Fitting a nanobody to a DUF4367 domain-containing protein

How can one binder satisfy exposed hydrophobic side chains, scattered acids and backbone groups in need of hydrogen bonds? A site on the DUF4367 domain-containing protein of Qingrenia yutianensis presents all three to a 122-residue nanobody. Every structure and binding outcome here is a computed prediction, not a measurement.

Target sequence: MQIPNPLVEYKTVDEAKNTLSFDAPVPTFVPDGYKIDYVGTIAGETLQIFYKNGKNEIVFRAAKGSDDISGDYNVYKNTKTVSVNGTDAKYRENVETSGAVWTKDGLTFSVYADTVISEKDASDIIASVK

Starting nanobody: QVQLQESGGGLVQAGGSLRLSCAVSGSISRASIMGWYRQAPGKQREFVASIVGSFLKRYRDSVKGRFTISRDNAKNTVYLQMNSLKPEDTAVYYCNALNWVRAGSDEEYLYWGQGTQVTVSS

Computed backbone of the complex, before any changes:
Amino acid sequence: MQIPNPLVEYKTVDEAKNTLSFDAPVPTFVPDGYKIDYVGTIAGETLQIFYKNGKNEIVFRAAKGSDDISGDYNVYKNTKTVSVNGTDAKYRENVETSGAVWTKDGLTFSVYADTVISEKDASDIIASVK
Amino acid sequence: QVQLQESGGGLVQAGGSLRLSCAVSGSISRASIMGWYRQAPGKQREFVASIVGSFLKRYRDSVKGRFTISRDNAKNTVYLQMNSLKPEDTAVYYCNALNWVRAGSDEEYLYWGQGTQVTVSS
């Protein structure tokens, strides 16, 4: 018996957003060289966008609620709270990875990279989520 | 049509290490969820670790700090490095893949390997 696939790809961000029960804000800024590689939904509940620059990746997620949805269980040596336009985000980095999680207006978000993308770049991505 | 083949299991003393490999044949997205599950005799199959992309990793609490999942997309292979092994880690370890498909597709998206036995003696 086949179970429903929780991972569904869409051609565009708008197409993916239209399948969700909420209006998912998405980044309008990513660091130079990154382009959308994949857009989809997880379990019809979470918007996921992969950005790619060569071998490097940035992953954005948005969902309803306040839980950490990043799926990120890496060990981080630097963690701090950054304030972006009145919203506090938990920024984390180690030698190889970095990212942030935050909540706003009943939604929960994450952005993570397989490199250290600087606190400033992370803040700019967070500020661009509309 | 995706097939998963595990290797690297065996017998090891408590405190030892093993590295499991899961070779993927066929086309699978780097956005897919690859994972390891295990099943001991008389128990339900349980989650061990998963990875999305090359870096978004999740672990069962009892293996955190001892096991590391990694993925080499160029080689189409997922690894499970198991350190500080305990007799409680004895099980058949299964690789799985949850691949994404285009909206409206009826393609298969859930795949399991046949398993590899890991036995940790005290």

Numbering runs sequentially along each chain, not by an antibody scheme. Mutations are always in the binder, whose binding loops are CDR1, CDR2 and CDR3. Each variant is built from and compared with the current lead, initially the starting nanobody.

Q: Does predicted binding rise after p.Ser54His/p.Lys57Leu/p.Arg102Lys?

A: No, it is predicted to fall, and the starting design stays. There, Ser54 grazes target Glu57 and Asp114, Lys57 pairs its backbone with that of target Tyr73, and Arg102 forms a salt bridge with target Glu9. Leucine retains the backbone groups and lysine the charge, so without a reliable model of the new complex the loss is unexplained.

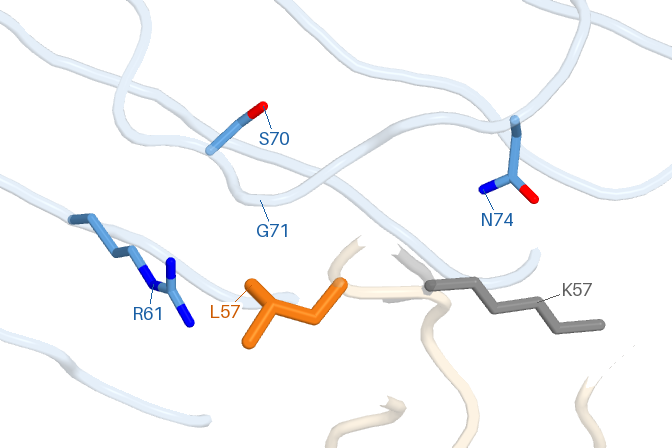
The p.Lys57Leu mutation on the earlier pose, with the old side chain gray, the new one orange and target Arg61, Ser70, Gly71 and Asn74 blue. The close-ups each come from a single predicted structure, whose polar contacts are dashed; the discussion ignores those that don't recur across predictions.

Q: Does p.Phe55Ala/p.Arg58His/p.Leu98Phe weaken the interaction?

A: Yes, the modelled interaction weakens, and the variant is dropped. In the current lead, Phe55 lies against target Glu57, Val59, Tyr112, Ala113 and Asp114, Arg58 against target Tyr73, and Leu98 against target Pro6 and Leu7. The variant cannot be placed confidently, but alanine probably leaves the ring's patch uncovered.

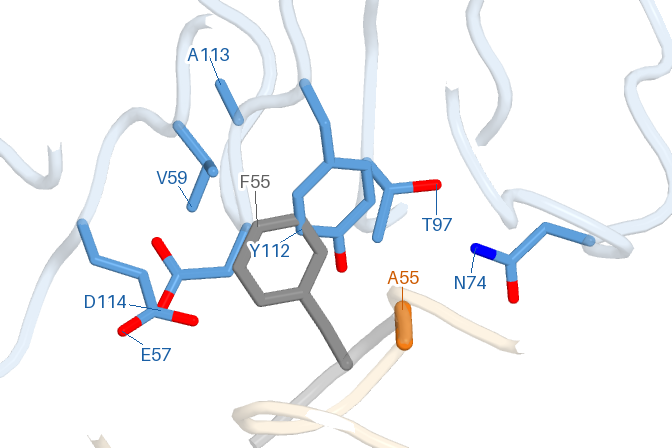
The p.Phe55Ala mutation with target Glu57, Val59, Tyr112 and Asp114.

Q: Is p.Arg30Ser/p.Phe55Arg/p.Trp100Tyr a stronger binder than the current lead?

A: Yes, it is predicted to be stronger and becomes the current lead. Ser30 gives up salt bridges to target Asp37 and Glu57, but hydrogen bonds to target Lys52, previously an uncomfortably close like charge, and touches target Phe50. Arg55 leaves the ring's patch for target Thr97 and a salt bridge with target Glu96. Tyr100 keeps tryptophan's contacts with target Leu7, Glu9 and Tyr38. Better charge matching may explain the gain, though no mutation is isolated.

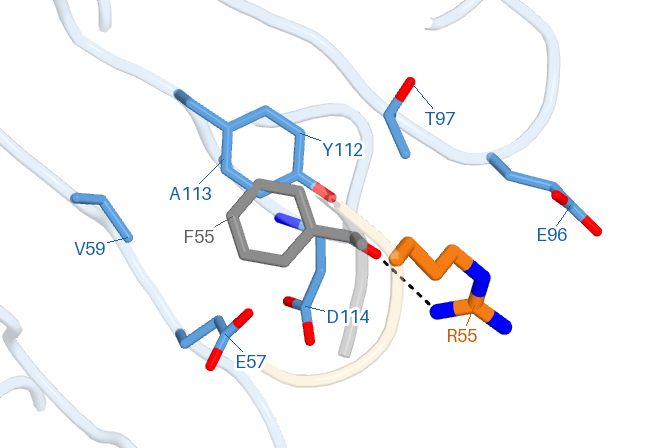
The p.Phe55Arg mutation with target Val59, Glu96, Thr97 and Tyr112.

Q: Where does p.Gly53Asp/p.Arg55Lys/p.Leu56Ala/p.Tyr100Gly stand relative to the current lead?

A: Far behind in predicted binding, with no dependable pose. Asp53 would put an acid beside target Glu57. Shrinking Leu56 probably sacrifices packing against target Asp72 and Tyr112, while Gly100 has no side chain to cover target Leu7 and Tyr38.

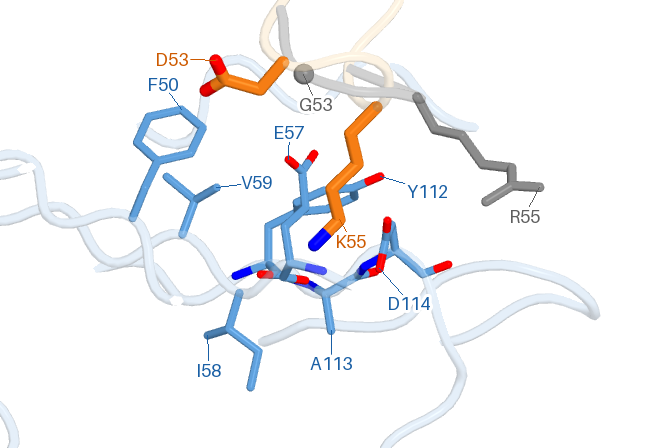
The p.Gly53Asp/p.Arg55Lys mutations on the earlier pose, with target Phe50, Glu57 and Asp114.

Q: What is the binding outcome of p.Ala31Tyr/p.Arg55Ser/p.Leu110Arg?

A: A large predicted reduction, leaving the new contacts uncertain. In the current lead, Ala31 nestles against target Tyr38 and Phe50, where another ring may not fit. Ser55 cannot keep the salt bridge to target Glu96. Leu110 only brushes target Ile3, so its contacts say little.

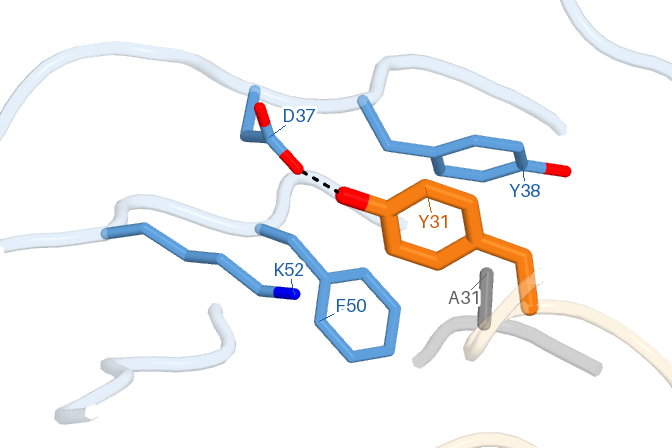
The p.Ala31Tyr mutation with target Asp37, Tyr38, Phe50 and Lys52.

Q: Put plainly, does p.Val52Ala/p.Arg55Lys/p.Tyr100Arg/p.Tyr109Phe help or harm binding?

A: It helps predicted binding greatly, and this variant becomes the current lead. Lys55 keeps the links to target Asn74, Glu96 and Thr97, and adds backbone-mediated hydrogen bonds with target Tyr112 and Asp114. Arg100 preserves the packing on target Leu7 and Tyr38 and adds a salt bridge to target Glu9, as a long side chain with a charged tip can.

Ala52 makes no lasting contact where valine made little. Phe109 loses hydrogen bonds to the target backbone and retains only target Ile3, while binder Leu98 and Leu110 settle onto target Pro4. The credit belongs to the combination, especially since Lys55 also appears in an earlier losing variant.

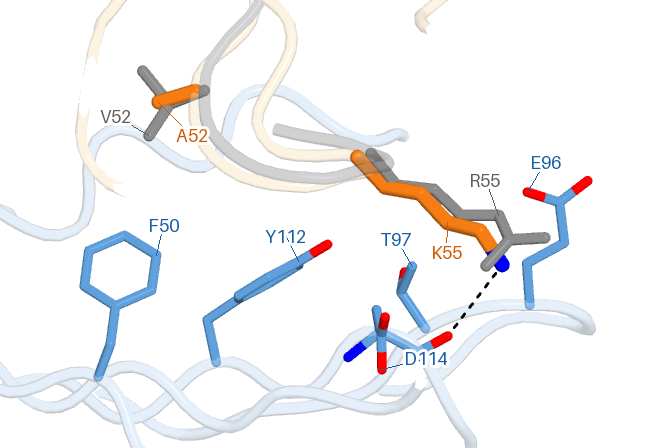
The p.Val52Ala/p.Arg55Lys mutations with target Phe50, Glu96, Tyr112 and Asp114.

Q: Does binding rise after p.Gly53Ser/p.Ser54Leu/p.Arg58Met?

A: No, computed binding falls sharply, and no convincing complex emerges. In the current lead, Ser54 hydrogen bonds to target Glu57 and Asp114. Leucine has no hydroxyl to offer these acids, a likely cost. Changing Gly53 near target Phe50, or Arg58 on target Tyr73, may also contribute.

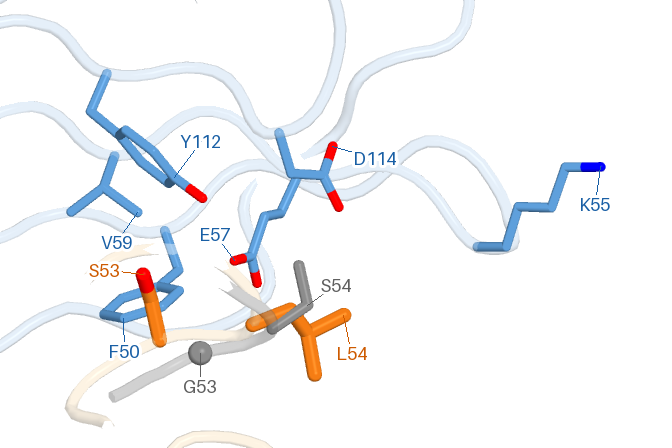
The p.Gly53Ser/p.Ser54Leu mutations on the earlier pose, with target Phe50, Glu57 and Asp114.

Q: Does p.Ser30Arg/p.Lys55Phe/p.Arg58Ser weaken the interaction?

A: Yes, the predicted interaction is much weaker. Phe55 returns to the patch around target Val59 but loses the bridge to target Glu96, and binder Ser54 loses hydrogen bonds too. Arg30 trades hydrogen bonds with target Asp37 and Lys52 for a bridge to target Glu57 and a like charge near that lysine. Ser58 still touches target Tyr73. The added packing apparently cannot replace the polar network.

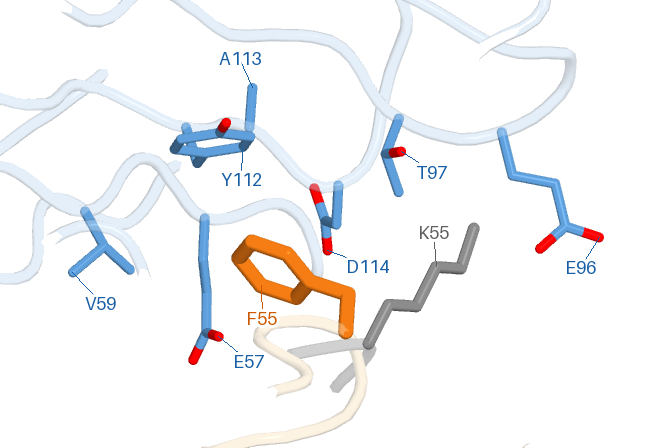
The p.Lys55Phe mutation with target Val59, Glu96, Tyr112 and Asp114.

Q: Is p.Ser30Tyr/p.Lys55Arg/p.Arg58Ile/p.Leu98Ser a stronger binder than the current lead?

A: No, it is predicted to be far weaker, and it docks differently. Tyr30 has no stable partner, Arg55 pairs with target Asp67 instead of Glu96, and Ile58 meets target Ala43 instead of Tyr73. Ser98 loses target Pro4 and scarcely reaches target Leu7. With the whole pose changed, individual effects cannot be separated.

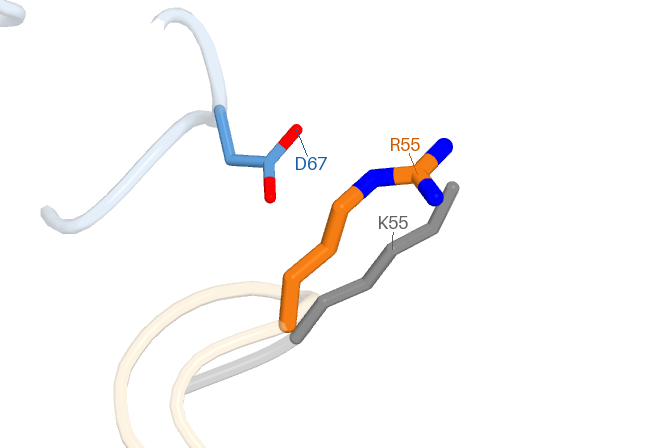
The p.Lys55Arg mutation with target Asp67, the old binder laid onto the new pose.

Q: Where does p.Ser30Arg/p.Ala31Pro/p.Arg58Asn/p.Arg100Phe stand against the current lead?

A: Far behind in computed binding, and its placement is unresolved. Phe100 cannot form the salt bridge with target Glu9, and Arg30 may again crowd target Lys52. Proline could distort CDR1 beside target Tyr38 and Phe50, while Asn58 alters the partner of target Tyr73.

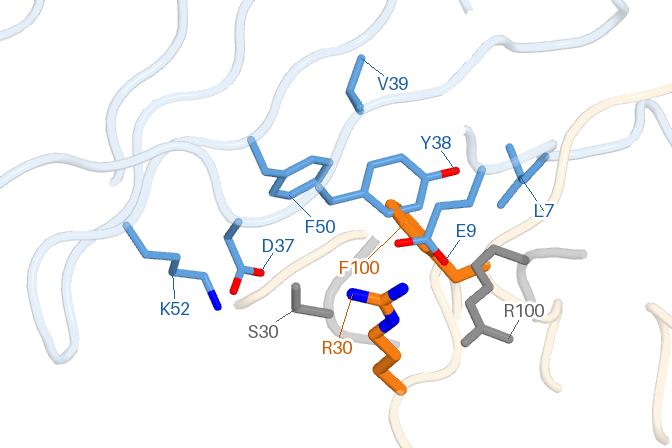
The p.Ser30Arg/p.Arg100Phe mutations on the earlier pose, with target Glu9, Asp37, Tyr38 and Lys52.

Q: What does p.Ala31Arg/p.Arg58Ala/p.Leu98Ala/p.Leu110Gly do to binding?

A: It brings a steep predicted reduction, with no trustworthy pose. Arginine may be too large for alanine's place against target Tyr38 and Phe50. The other mutations trim side chains that cover target Tyr73, Pro4 and Leu7, presumably reducing the buried surface.

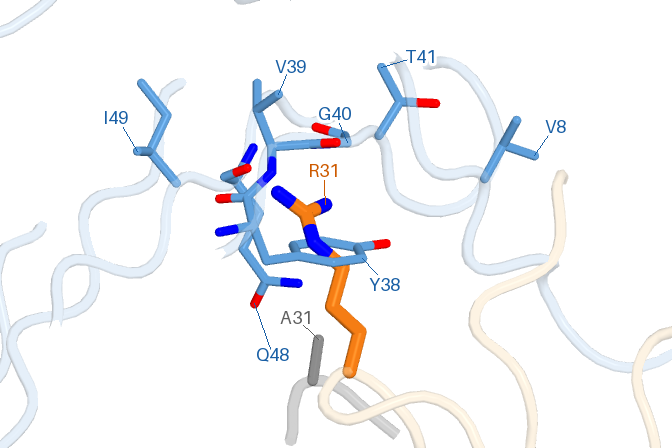
The p.Ala31Arg mutation on the earlier pose, with target Tyr38, Gly40 and Gln48.

Q: Does p.Ser32Tyr/p.Ala103Val/p.Leu110Ser help or harm binding?

A: It harms predicted binding severely, and the new geometry is uncertain. In the current lead, Ala103 pairs its backbone with target Glu9 and rests on target Tyr10, an arrangement branched valine might disturb. Tyr32 adds bulk near target Leu7, and Ser110 removes a hydrophobic partner of target Pro4.

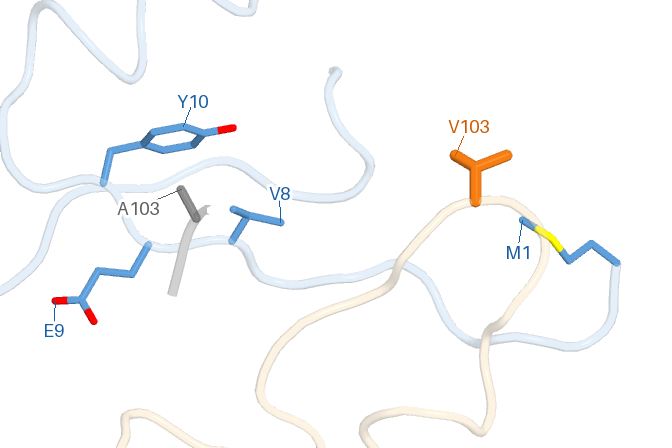
The p.Ala103Val mutation on the earlier pose, with target Val8, Glu9 and Tyr10.

Q: Does binding rise with p.Leu56Met/p.Arg58Tyr/p.Leu98Tyr?

A: No, it is predicted to fall a long way. Met56 exchanges target Asp72 for Phe50 and Val59, and Tyr58 stays on target Tyr73. The clearer loss is in CDR3, where Tyr98 only skims the target and neither it nor binder Leu110 holds target Pro4. Leucine may fit this spot better than a rigid ring.

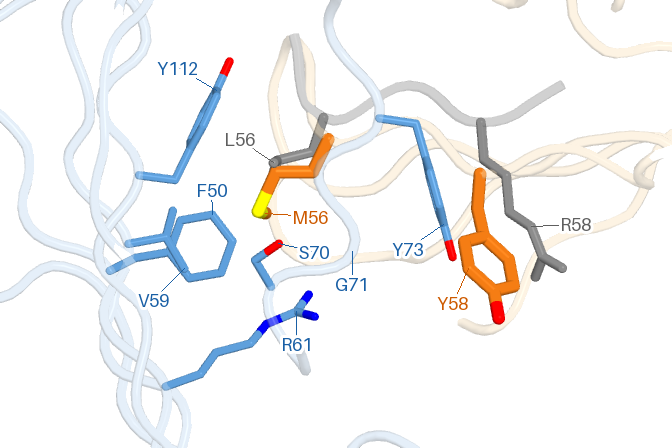
The p.Leu56Met/p.Arg58Tyr mutations with target Phe50, Val59, Tyr73 and Tyr112.

Q: Does p.Lys55Gln/p.Leu98Tyr/p.Ala103Phe weaken the interaction?

A: Yes, the modelled interaction weakens greatly. Neutral Gln55 keeps target Asn74 and Thr97 but loses the bridge to target Glu96 and the bonds to target Tyr112 and Asp114. Tyr98 shifts to target Pro6, and binder Leu110 again releases target Pro4. Phe103 preserves backbone pairing with target Glu9, so the other two mutations seem likelier causes.

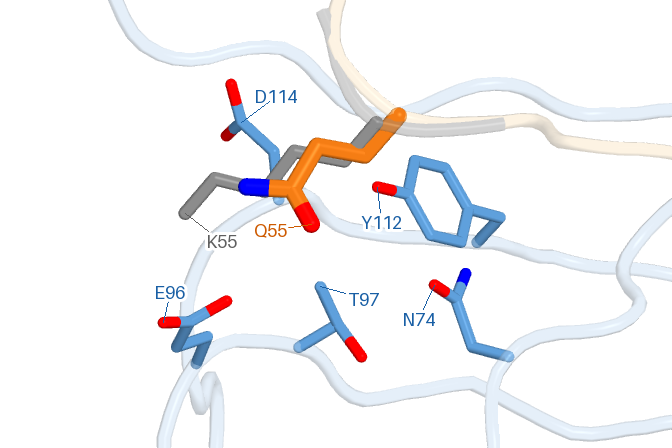
The p.Lys55Gln mutation with target Asn74, Glu96, Thr97 and Asp114.

Q: Is p.Ser30Tyr/p.Ser32Tyr/p.Ile33Leu/p.Leu110Gly a stronger binder than the current lead?

A: No, it is expected to be much weaker, and it finds no well-defined position. Two new rings may crowd CDR1 and break the bonds from Ser30 to target Asp37 and Lys52. Leu33 reshapes a partner of target Leu7, and Gly110 removes one of target Pro4.

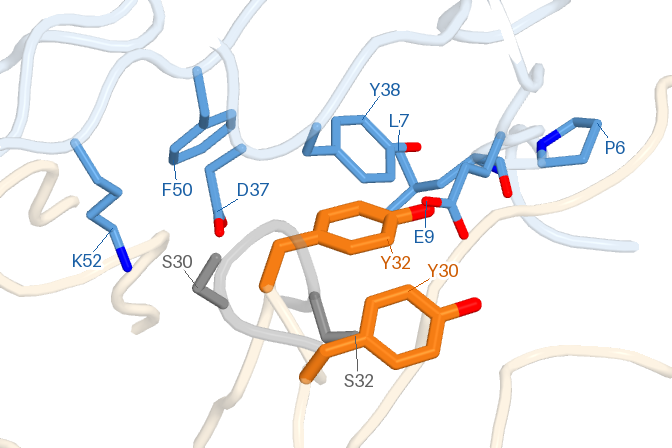
The p.Ser30Tyr/p.Ser32Tyr mutations on the earlier pose, with target Leu7, Asp37 and Lys52.

Q: How does p.Ser30Ala/p.Ser54Leu/p.Val101Asp/p.Phe109Leu compare with the current lead?

A: It trails far behind in predicted binding, without a reliable structure. Both serines lose hydroxyls that bond to charged target residues. Val101 pairs its backbone with target Leu7 and Glu9, and aspartate, a poor strand former, could loosen that pairing and repel the glutamate. Leu109 may also cover target Ile3 less well.

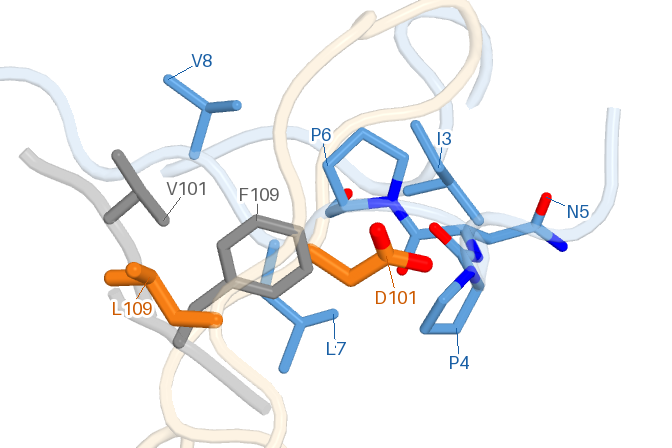
The p.Val101Asp/p.Phe109Leu mutations on the earlier pose, with target Ile3, Pro4, Asn5 and Leu7.

Q: What is the binding outcome of p.Lys55Phe/p.Arg58Ser/p.Arg102Lys/p.Leu110Asp?

A: A large computed reduction. Phe55 again forfeits the bridge to target Glu96, and binder Ser54 loses its bond to target Asp114. Asp110 and binder Leu98 leave target Pro4, although binder Phe109 picks it up. Ser58 retains target Tyr73 and position 102 remains peripheral, so the contacts point toward positions 55 and 110.

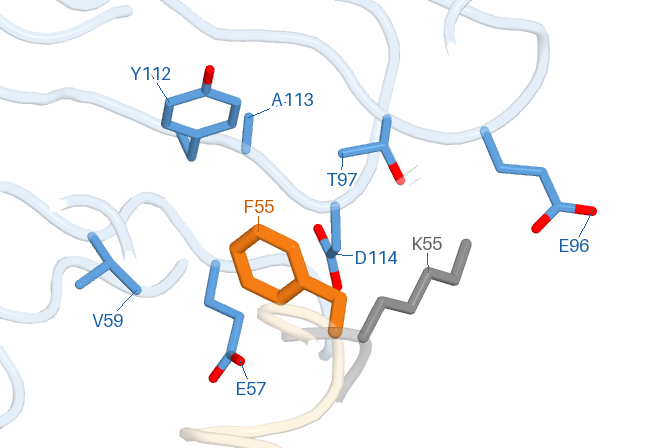
The p.Lys55Phe mutation with target Glu57, Val59, Glu96 and Asp114.

The best design overall is the sixth variant, which differs from the start by p.Arg30Ser/p.Val52Ala/p.Phe55Lys/p.Trp100Arg/p.Tyr109Phe. It is predicted to bind far better than the start, with an interface modelled at moderate confidence.

Final nanobody: QVQLQESGGGLVQAGGSLRLSCAVSGSISSASIMGWYRQAPGKQREFVASIAGSKLKRYRDSVKGRFTISRDNAKNTVYLQMNSLKPEDTAVYYCNALNRVRAGSDEEFLYWGQGTQVTVSS

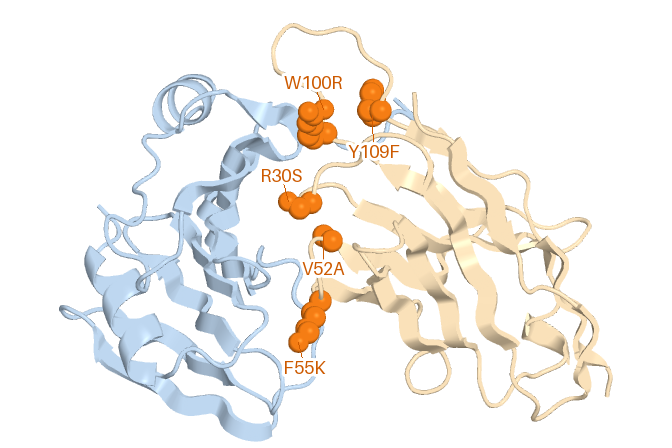
The final complex, with the target pale blue, the binder pale orange and side chains that differ from the start as orange spheres.

Because mutations always come in groups here, each position's preference is an inference. In CDR2, the predictions favor polar partners for the target's acids: Lys55 for target Glu96, and Ser54 for target Glu57 and Asp114. Binder Leu56 and Arg58 add packing on target Tyr112 and Tyr73. Every variant replacing Arg58 loses, though its contacts do not show why. In CDR1, small residues are favored, with Ser30 bonding to target Asp37 and Lys52, and Ala31 fitting against target Tyr38 and Phe50.

In CDR3, the predictions favor Arg100, which both packs and pairs with target Glu9, alongside backbone pairing through binder Val101 and Ala103. Hydrophobic binder residues Leu98, Phe109 and Leu110, helped by Ile33, cover target Ile3, Pro4 and Leu7. The changes to avoid, as modelled, are added bulk at binder positions 30 to 32, loss of the hydroxyl at 54 or the positive charge at 55 or 100, and replacement of the leucines that hold target Pro4.